Engineer: The target is an archaeal NADPH-dependent FMN reductase-like domain-containing protein.

Target sequence: MRTRILGISGSPRINSNTSTLIETALESAKKEDALIEFIALSSFDIRECKHCNECTQLGKCIQEDDLNQIAERMALADGIIFGSPDHFASVAAPLKNLMDRTGRFLHLEGKVGCGFAVGRRSGVDHSLTSIIFYMMVKEMILPGGVYWPIGFALNPGDIRADTEAMAMATQMGKRVAQMASILVKNPVPWLHEPRPLGHKARFGDEWK

Starting minibinder: VKVYEEDDEKIIIIKGVILRVDDEDVRPPYRGGKKVTVDIDKDDPNKVTVTITDLSDPDGSTTVIEFNKDDKEVN

In silico complex, binder last:
Amino acid sequence: MRTRILGISGSPRINSNTSTLIETALESAKKEDALIEFIALSSFDIRECKHCNECTQLGKCIQEDDLNQIAERMALADGIIFGSPDHFASVAAPLKNLMDRTGRFLHLEGKVGCGFAVGRRSGVDHSLTSIIFYMMVKEMILPGGVYWPIGFALNPGDIRADTEAMAMATQMGKRVAQMASILVKNPVPWLHEPRPLGHKARFGDEWK
Amino acid sequence: VKVYEEDDEKIIIIKGVILRVDDEDVRPPYRGGKKVTVDIDKDDPNKVTVTITDLSDPDGSTTVIEFNKDDKEVN
């Protein structure tokens, strides 16, 4: 059974520096015999979270847009590569909306995760940490790299001149596929642990 | 219940659980909040029983799904 690796671009542009990094990583994963899939969030209607909390009971979002079909592809994947341009030291709105609306219901624990951020200058690290914190709270497994998975570019296509970022995209795509292949055969033992946290863990039964 | 084929695998989605089925294996998801057990009949290697227990519910319901790997539908 082949490993499935999903790349998700949060860029509002279809052909972006972000998509170039993710597609480079996915091609590296494909060389590791993975089945690859690419999603540009800009091609989908993904609205903001309304904080209704209905998803915790339903296991899906109640909003009738494209969120749930993307969440299903995330759930099928063994590894997920997220990427975003830096928008004022944060991820782009499409990726933020995806993270906000999947965070409460979507199970990603034990899946391999990787993030990329692309910016003009300072702030790229903060965008990357937003992705890392989402993956951490979703209990994903993050393979290390040589450096932070960040890139610098101004115009579409400029990322190809950032030879360090391009090399890291190749490296991280390979590592995501290799780690996912191992973990599919040897799943982490804590997946069977109960998850009784949430409101009861902090406030007891009275906070419903 | 959703059942479809993709890349020589049967994909079964039930109660938020995704099962991947091919000729050699039935792979349950390893997900927090649910315990998924796969049992293959000792006398019929195509007959599969999947048990799903919701670990987030202390009185947790258990769902049992029985199917043959050759079935077009799962209930």
């Amino acid at each position: 059974m082949r490993t499935r690796i999903l790349g998700i671009s949060g860029s509002p542009r279809i052909n972006s520096n972000t998509s170039t990094l993710i597609e480079t990583a996915l091609e590296s994963a494909k060389k590791e015999d993975a089945l690859i899939e690419f999603i540009a969030l800009s091609s989908f209607d993904i609205r903001e979270c309304k904080h209704c909390n209905e998803c915790t009971q339903l296991g899906k979002c109640i909003q009738e847009d494209d969120l749930n079909q993307i969440a299903e592809r995330m759930a099928l994947a063994d590894g997920i590569i997220f990427g975003s341009p830096d928008h004022f030291a944060s991820v782009a709105a499409p990726l933020k909306n995806l993270m906000d609306r999947t965070g409460r219901f979507l199970h990603l624990e034990g899946k391999v995760g990787c993030g990329f951020a692309v910016g003009r200058r300072s702030g790229v690290d903060h965008s990357l940490t937003s992705i890392i914190f989402y993956m951490m709270v979703k209990e994903m497994i993050l393979p290390g790299g040589v450096y932070w998975p960040i890139g610098f570019a101004l115009n579409p296509g400029d990322i190809r001149a950032d030879t360090e970022a391009m090399a890291m995209a190749t490296q991280m795509g390979k590592r995501v596929a290799q780690m996912a292949s191992i973990l599919v055969k040897n799943p982490v033992p804590w997946l069977h642990e109960p998850r009784p946290l949430g409101h009861k863990a902090r406030f007891g039964d009275e906070w419903k | 219940v959703k059942v479809y084929e993709e890349d020589d695998e049967k994909i079964i989605i039930i109660k938020g659980v995704i099962l991947r089925v091919d000729d050699e294996d039935v792979r349950p998801p390893y997900r927090g909040g649910k315990k998924v057990t796969v049992d293959i009949d000792k006398d019929d290697p195509n007959k599969v029983t999947v048990t799903i227990t919701d670990l987030s519910d202390p009185d947790g319901s258990t769902t049992v799904i029985e199917f043959n790997k050759d079935d077009k539908e799962v209930n």

Analyst: All structures and binding outcomes here are computed predictions, with no measurements behind them.

Engineer: The first step is Ser56→Asp, at a binder loop position with no stable target contact. What happens?

Analyst: Predicted affinity increases, and this becomes the current lead. Asp56 hydrogen-bonds to the backbone of target Arg195. That new anchor probably outweighs a lost hydrogen bond between binder Gly32 and target Glu109.

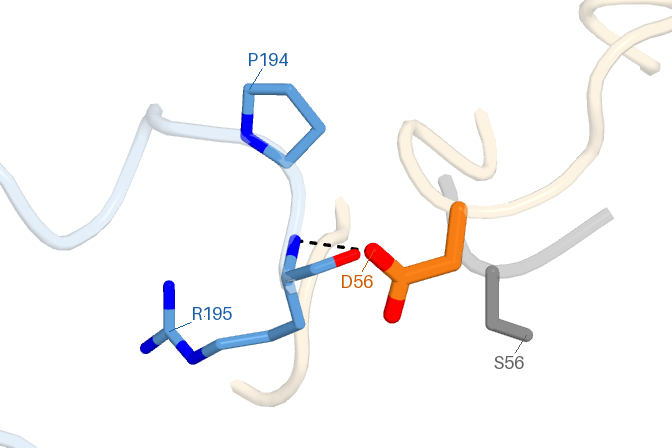
Ser56→Asp is shown with the old side chain gray, the new one orange, and target Pro194 and Arg195 blue. These views use one predicted model apiece and draw its polar contacts as dashes; a bond that most other predictions lack is treated as absent in the text.

Engineer: What about Tyr4→Arg in the binder's first strand? The tyrosine hydrogen-bonds to target Glu72 and Arg73.

Analyst: It scores below the current lead, so tyrosine stays. No reliable binding arrangement emerges. Losing the tyrosine's contacts may hurt, as may placing a positive charge near target Arg73.

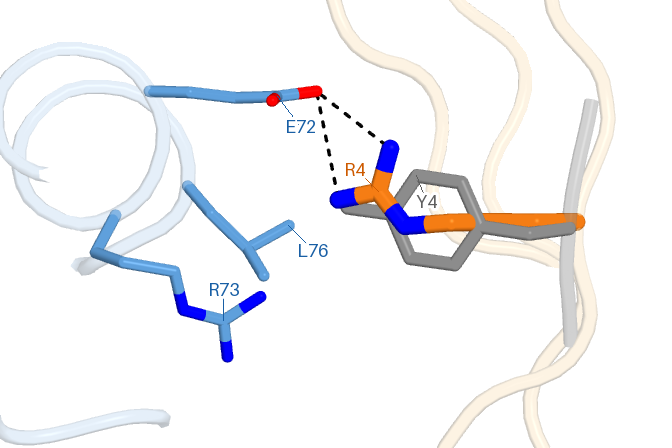
Tyr4→Arg is shown with target Glu72, Arg73 and Leu76.

Engineer: And Tyr4→Met with Glu6→Gln? On that same strand, Glu6 forms salt bridges with target Arg4 and Arg73, plus a backbone hydrogen bond to that Arg4.

Analyst: The pair is computed to be strongly unfavorable and is dropped. The binder's placement becomes uncertain. Methionine lacks tyrosine's hydroxyl and glutamine lacks glutamate's charge, so either could be responsible.

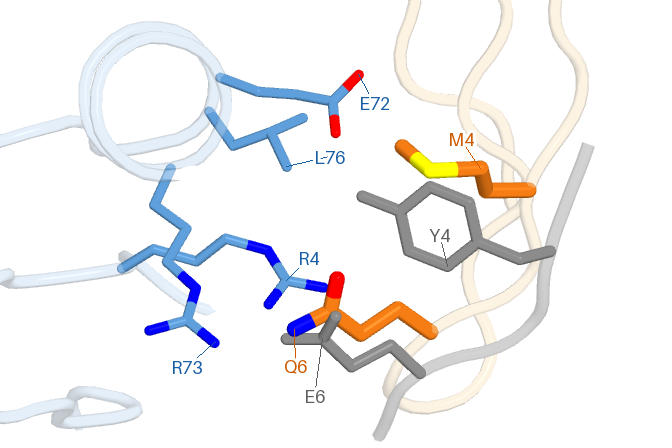
Tyr4→Met and Glu6→Gln appear beside target Arg4, Glu72, Arg73 and Leu76.

Engineer: Next come Pro29→Val in strand four, Lys35→Gly in strand five and Pro45→Asp in a loop. Neither proline has a lasting target contact, and the lysine only grazes target His192.

Analyst: Predicted affinity increases sharply, and all three edits carry forward. Val29 rests against target Leu76 and makes a backbone hydrogen bond to target Lys111, while Gly35 and Asp45 make no consistent contact. Binder Tyr30 gains contacts with target Ala75, Leu106 and the His107 backbone, though binder Tyr4, Glu9 and Ile18 each lose an interaction. Valine suits a strand and has the backbone NH that proline lacks, a plausible explanation, but this step cannot separate the edits.

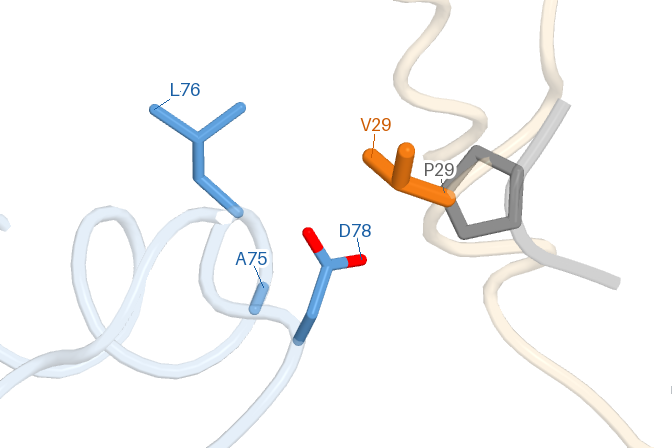
Pro29→Val is drawn with target Ala75, Leu76 and Asp78.

Engineer: Binder loop residue Asp7 forms a salt bridge with target Arg4 and touches target Leu35. How does Asp7→Ala fare?

Analyst: The variant is predicted to bind more weakly and is set aside. Alanine still touches Leu35, but the salt bridge disappears and the binder shifts. Despite some new contacts, binder Glu6 loses its backbone hydrogen bond and Val29 leaves target Leu76. The aspartate probably helps hold the binder in position.

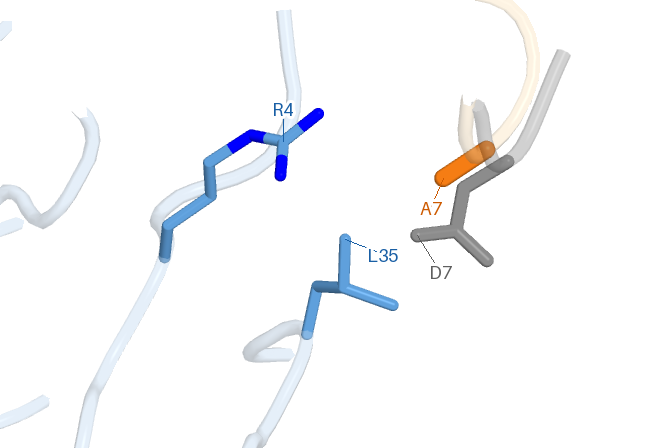
Asp7→Ala appears with target Arg4 and Leu35.

Engineer: Now Asp25→Glu in strand four and Thr53→Val in strand six. The aspartate just brushes target Met1, and the threonine has no regular target partner.

Analyst: This scores above the current lead and replaces it. Glu25 lies against target Met1 and hydrogen-bonds to its backbone, Val53 remains unengaged, and binder Gly32 loses a hydrogen bond to target His107. Glutamate's extra reach may help, as may valine's preference for strands.

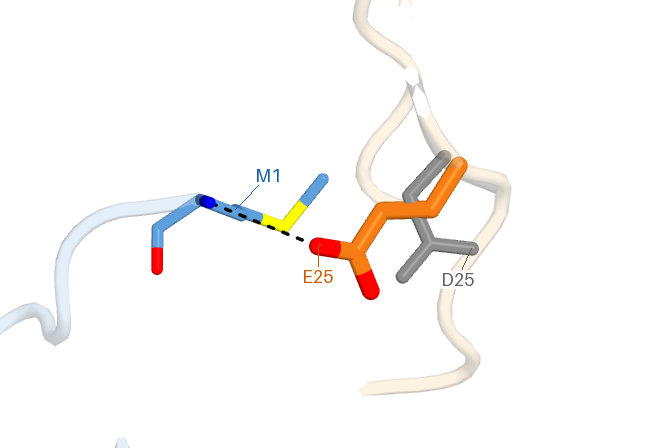
Asp25→Glu is shown beside target Met1.

Engineer: What of Lys2→Ile, Tyr30→Asn and Gly33→Lys? Lys2, in strand one, pairs with target Glu72. Tyr30, in strand four, contacts target Ala75, Leu106 and His107, and loop residue Gly33 skims target His107 and Glu109.

Analyst: Predicted affinity decreases steeply, so none is kept. There is no trustworthy bound structure to inspect. Removing a salt bridge and a well-packed aromatic ring could both be costly, and the loop may need glycine's flexibility.

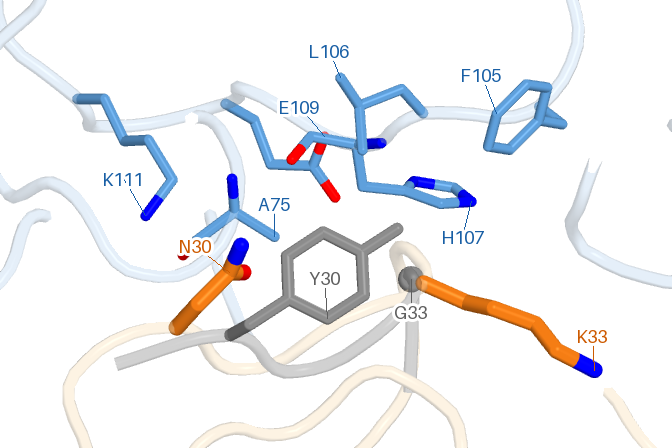
Tyr30→Asn and Gly33→Lys are overlaid on the earlier design's pose, near target Ala75, Leu106, His107 and Glu109.

Engineer: Consider Arg20→Lys, Glu25→Val and Tyr30→Ala. Arg20, in strand three, touches target Met1, Arg4 and Leu76, hydrogen-bonds to the target's Arg2 backbone and forms a salt bridge with its Asp78. Binder Glu25 and Tyr30 have the contacts just described.

Analyst: The combination scores far below the current lead and is discarded. Its docking is unresolved. Lysine keeps the charge but lacks arginine's broad hydrogen-bonding group, and the other edits remove polar groups and packing surface, so several anchors may fail together.

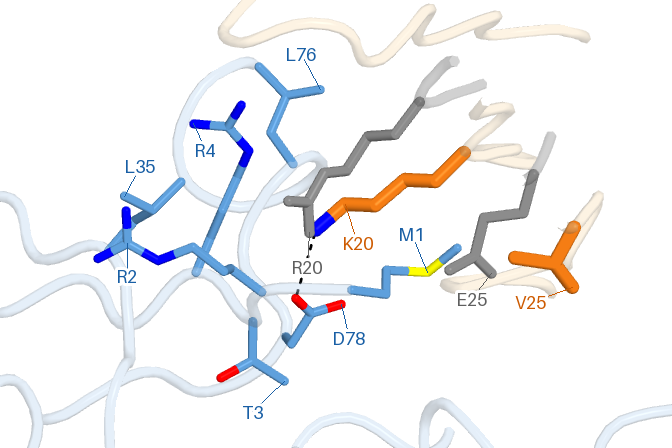
Arg20→Lys and Glu25→Val appear with target residues including Met1, Arg2, Arg4, Leu76 and Asp78.

Engineer: How about Ile18→Ala, Asp56→Asn and Asp70→Ser? Ile18, in strand three, meets target Ala75, Asp56 bonds to the backbone of target Arg195, and loop residue Asp70 has no persistent contact.

Analyst: The set is computed to be unfavorable and is left behind. Asn56 keeps the hydrogen bond and touches target Pro194, while Ala18 only grazes target Leu76, which binder Arg20 no longer contacts. Thinner packing there may outweigh gains around target His192 and Glu193, though no edit is isolated.

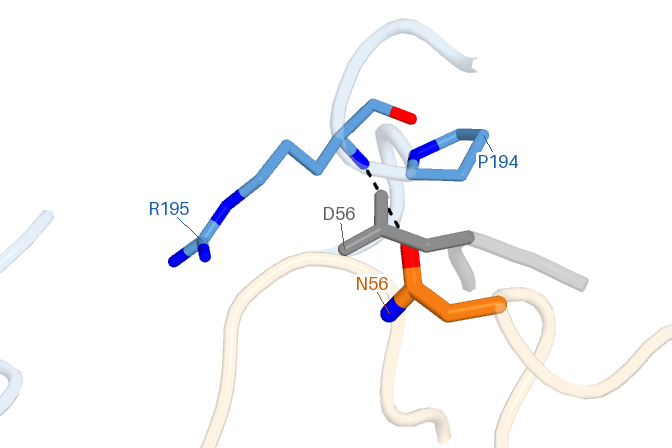
Asp56→Asn is drawn with target Pro194 and Arg195.

Engineer: Next are Ile13→Lys and Gly35→Tyr. Ile13, in strand two, leans on target Glu72, while Gly35 has no settled contact.

Analyst: Predicted affinity is essentially unchanged, and the current lead stands. Lys13 forms a salt bridge with target Glu72, and Tyr35 meets target His192. However, binder Lys2 loses its own bridge to Glu72 and binder Ile18 leaves target Ala75, so gains and losses may cancel.

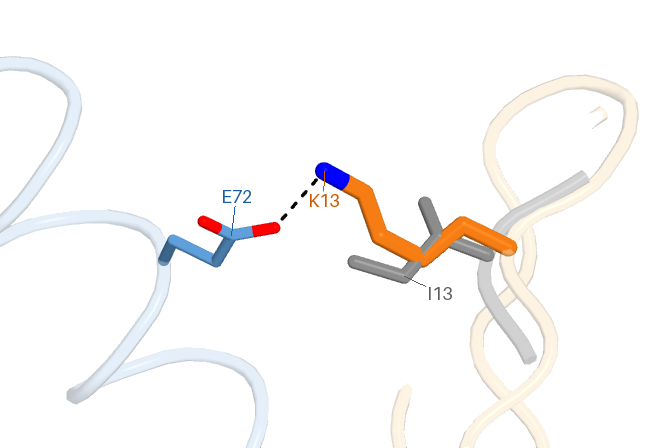
Ile13→Lys is shown next to target Glu72.

Engineer: And Ile18→Tyr with Arg20→Tyr? The isoleucine touches target Ala75, and the arginine holds its network around target Met1, Arg2 and Asp78.

Analyst: That variant is predicted to bind much more weakly and is not retained. Tyr18 spreads over target Glu72, Ala75 and Leu76, but Tyr20 touches only target Arg4. Binder Lys2, Glu6 and Asp7 also lose interactions. The added packing apparently cannot replace the lost polar contacts, though either tyrosine could contribute.

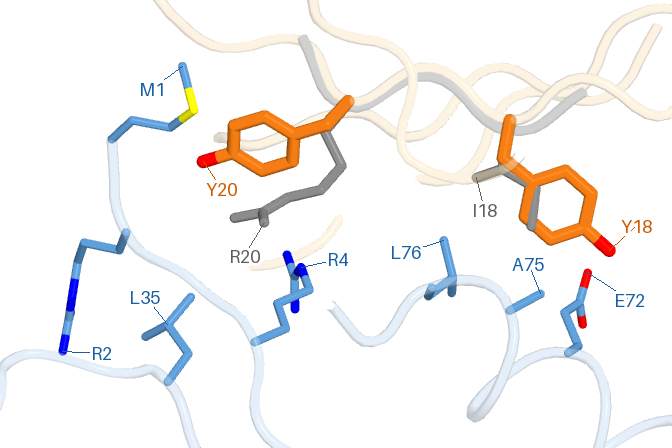
Ile18→Tyr and Arg20→Tyr appear with target residues including Met1, Arg4, Glu72, Ala75 and Leu76.

Engineer: What does Asn68→Glu do? This strand-seven position has no stable target contact.

Analyst: It scores about level with the current lead and is not adopted. Glutamate finds no partner either, which probably explains the indifference.

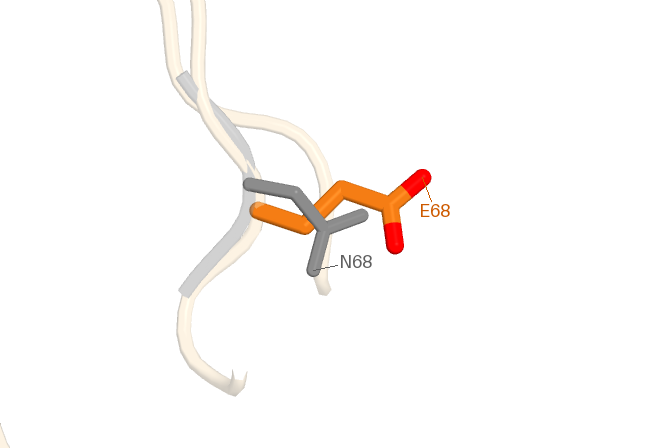
Asn68→Glu is shown with no target residue near enough to draw.

Engineer: Then Arg31→Val, in a binder loop where arginine lightly touches target Leu191 and His192?

Analyst: Predicted affinity decreases, so arginine stays. Val31 sits against target Leu191, and binder Glu9 and Ile18 gain packing, but binder Val29 loses its backbone hydrogen bond to target Lys111. That loss may matter, although the contacts give no clear explanation.

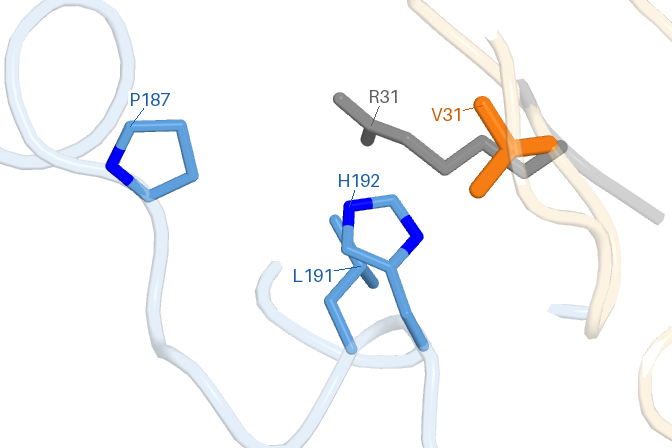
Arg31→Val is drawn with target Pro187, Leu191 and His192.

Engineer: Take Glu6→Tyr, Glu9→Trp and Gly33→Val. Glu6 pairs with target Arg4 and Arg73, Glu9 in strand two also pairs with that Arg4, and Gly33 brushes target His107 and Glu109.

Analyst: Together they are computed to be highly unfavorable and are dropped. No dependable complex is predicted. Replacing the acids that face the target's arginines with bulky rings is a likely cause, but losing the glycine could also contribute.

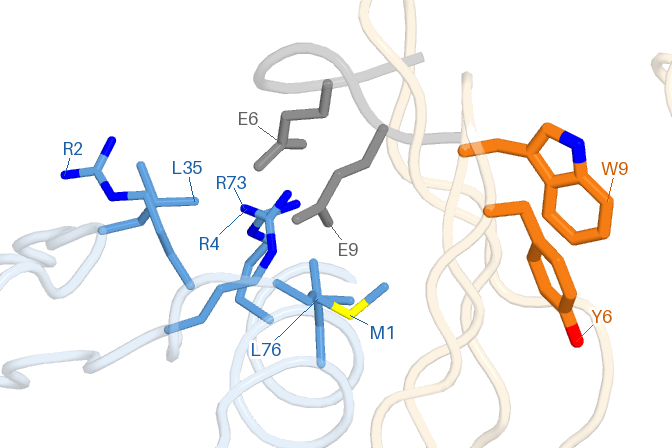
Glu6→Tyr and Glu9→Trp are overlaid on the earlier design's pose, near target Met1, Arg4, Leu35 and Arg73.

Engineer: What about Glu25→Asp, Arg31→Lys and Lys34→Phe? Glu25 holds target Met1, while loop residues Arg31 and Lys34 both skim target Leu191.

Analyst: This scores below the current lead, which stays in place. Asp25 scarcely reaches target Met1, Lys31 contacts target His107, and Phe34 only grazes target Leu191 and His192. Binder Glu6 also ends up near the like-charged target Glu37. The lost Met1 hydrogen bond fits a need for length at position 25, without proving it.

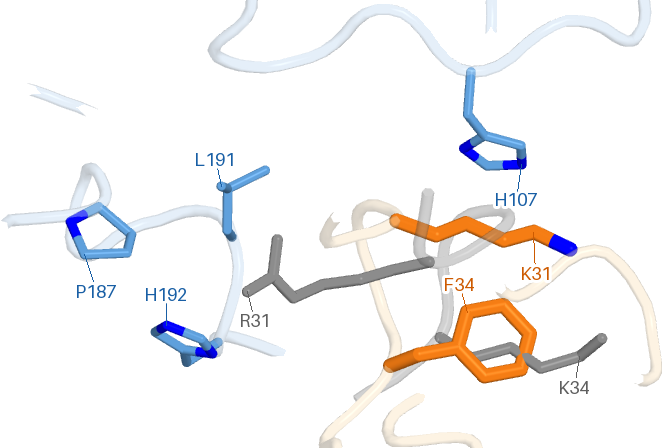
Arg31→Lys and Lys34→Phe appear with target His107, Pro187, Leu191 and His192.

Engineer: Which design is best overall?

Analyst: The one carrying Asp25→Glu, Pro29→Val, Lys35→Gly, Pro45→Asp, Thr53→Val and Ser56→Asp. It is predicted to bind far more tightly than the start, with a confidently modelled interface.

Final sequence: VKVYEEDDEKIIIIKGVILRVDDEEVRPVYRGGKGVTVDIDKDDDNKVTVTIVDLDDPDGSTTVIEFNKDDKEVN

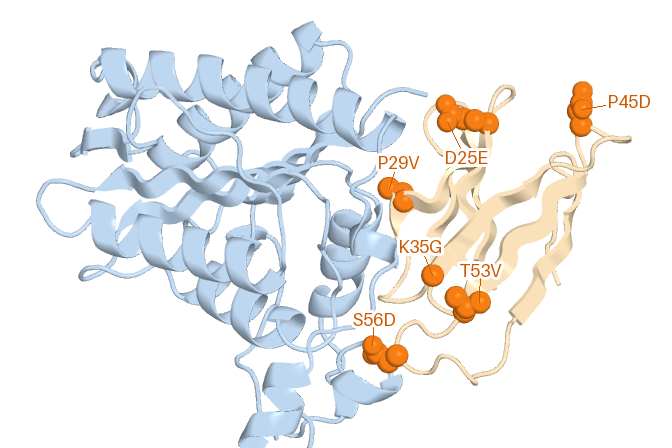
The whole final complex shows the target in pale blue and the binder in pale orange, with side chains that differ from the start as orange spheres.

Engineer: So what does this target want from a binder?

Analyst: The predictions favor acids at binder positions 6, 7 and 9, facing target Arg4 and Arg73, with Asp7 the only one tested alone. They also favor a positive partner for target Glu72, such as binder Lys2, and arginine at position 20 to link target Asp78 and the Arg2 backbone.

Hydrophobic binder residues Ile11, Ile18 and Val29 cover target Ala75 and Leu76, while binder Tyr30 extends to target Leu106 and His107. Hydrogen bonds involving backbone atoms complete the interface, joining binder Glu25, Val29 and Asp56 to target Met1, Lys111 and Arg195, respectively.

The predictions disfavor neutralizing the acidic cluster, arginine at binder position 4 and valine at 31. Replacing binder Arg20 or Tyr30 also looks costly, although that evidence comes from combined edits. Above all, they favor adding contacts while preserving the main salt bridges and the packing around them.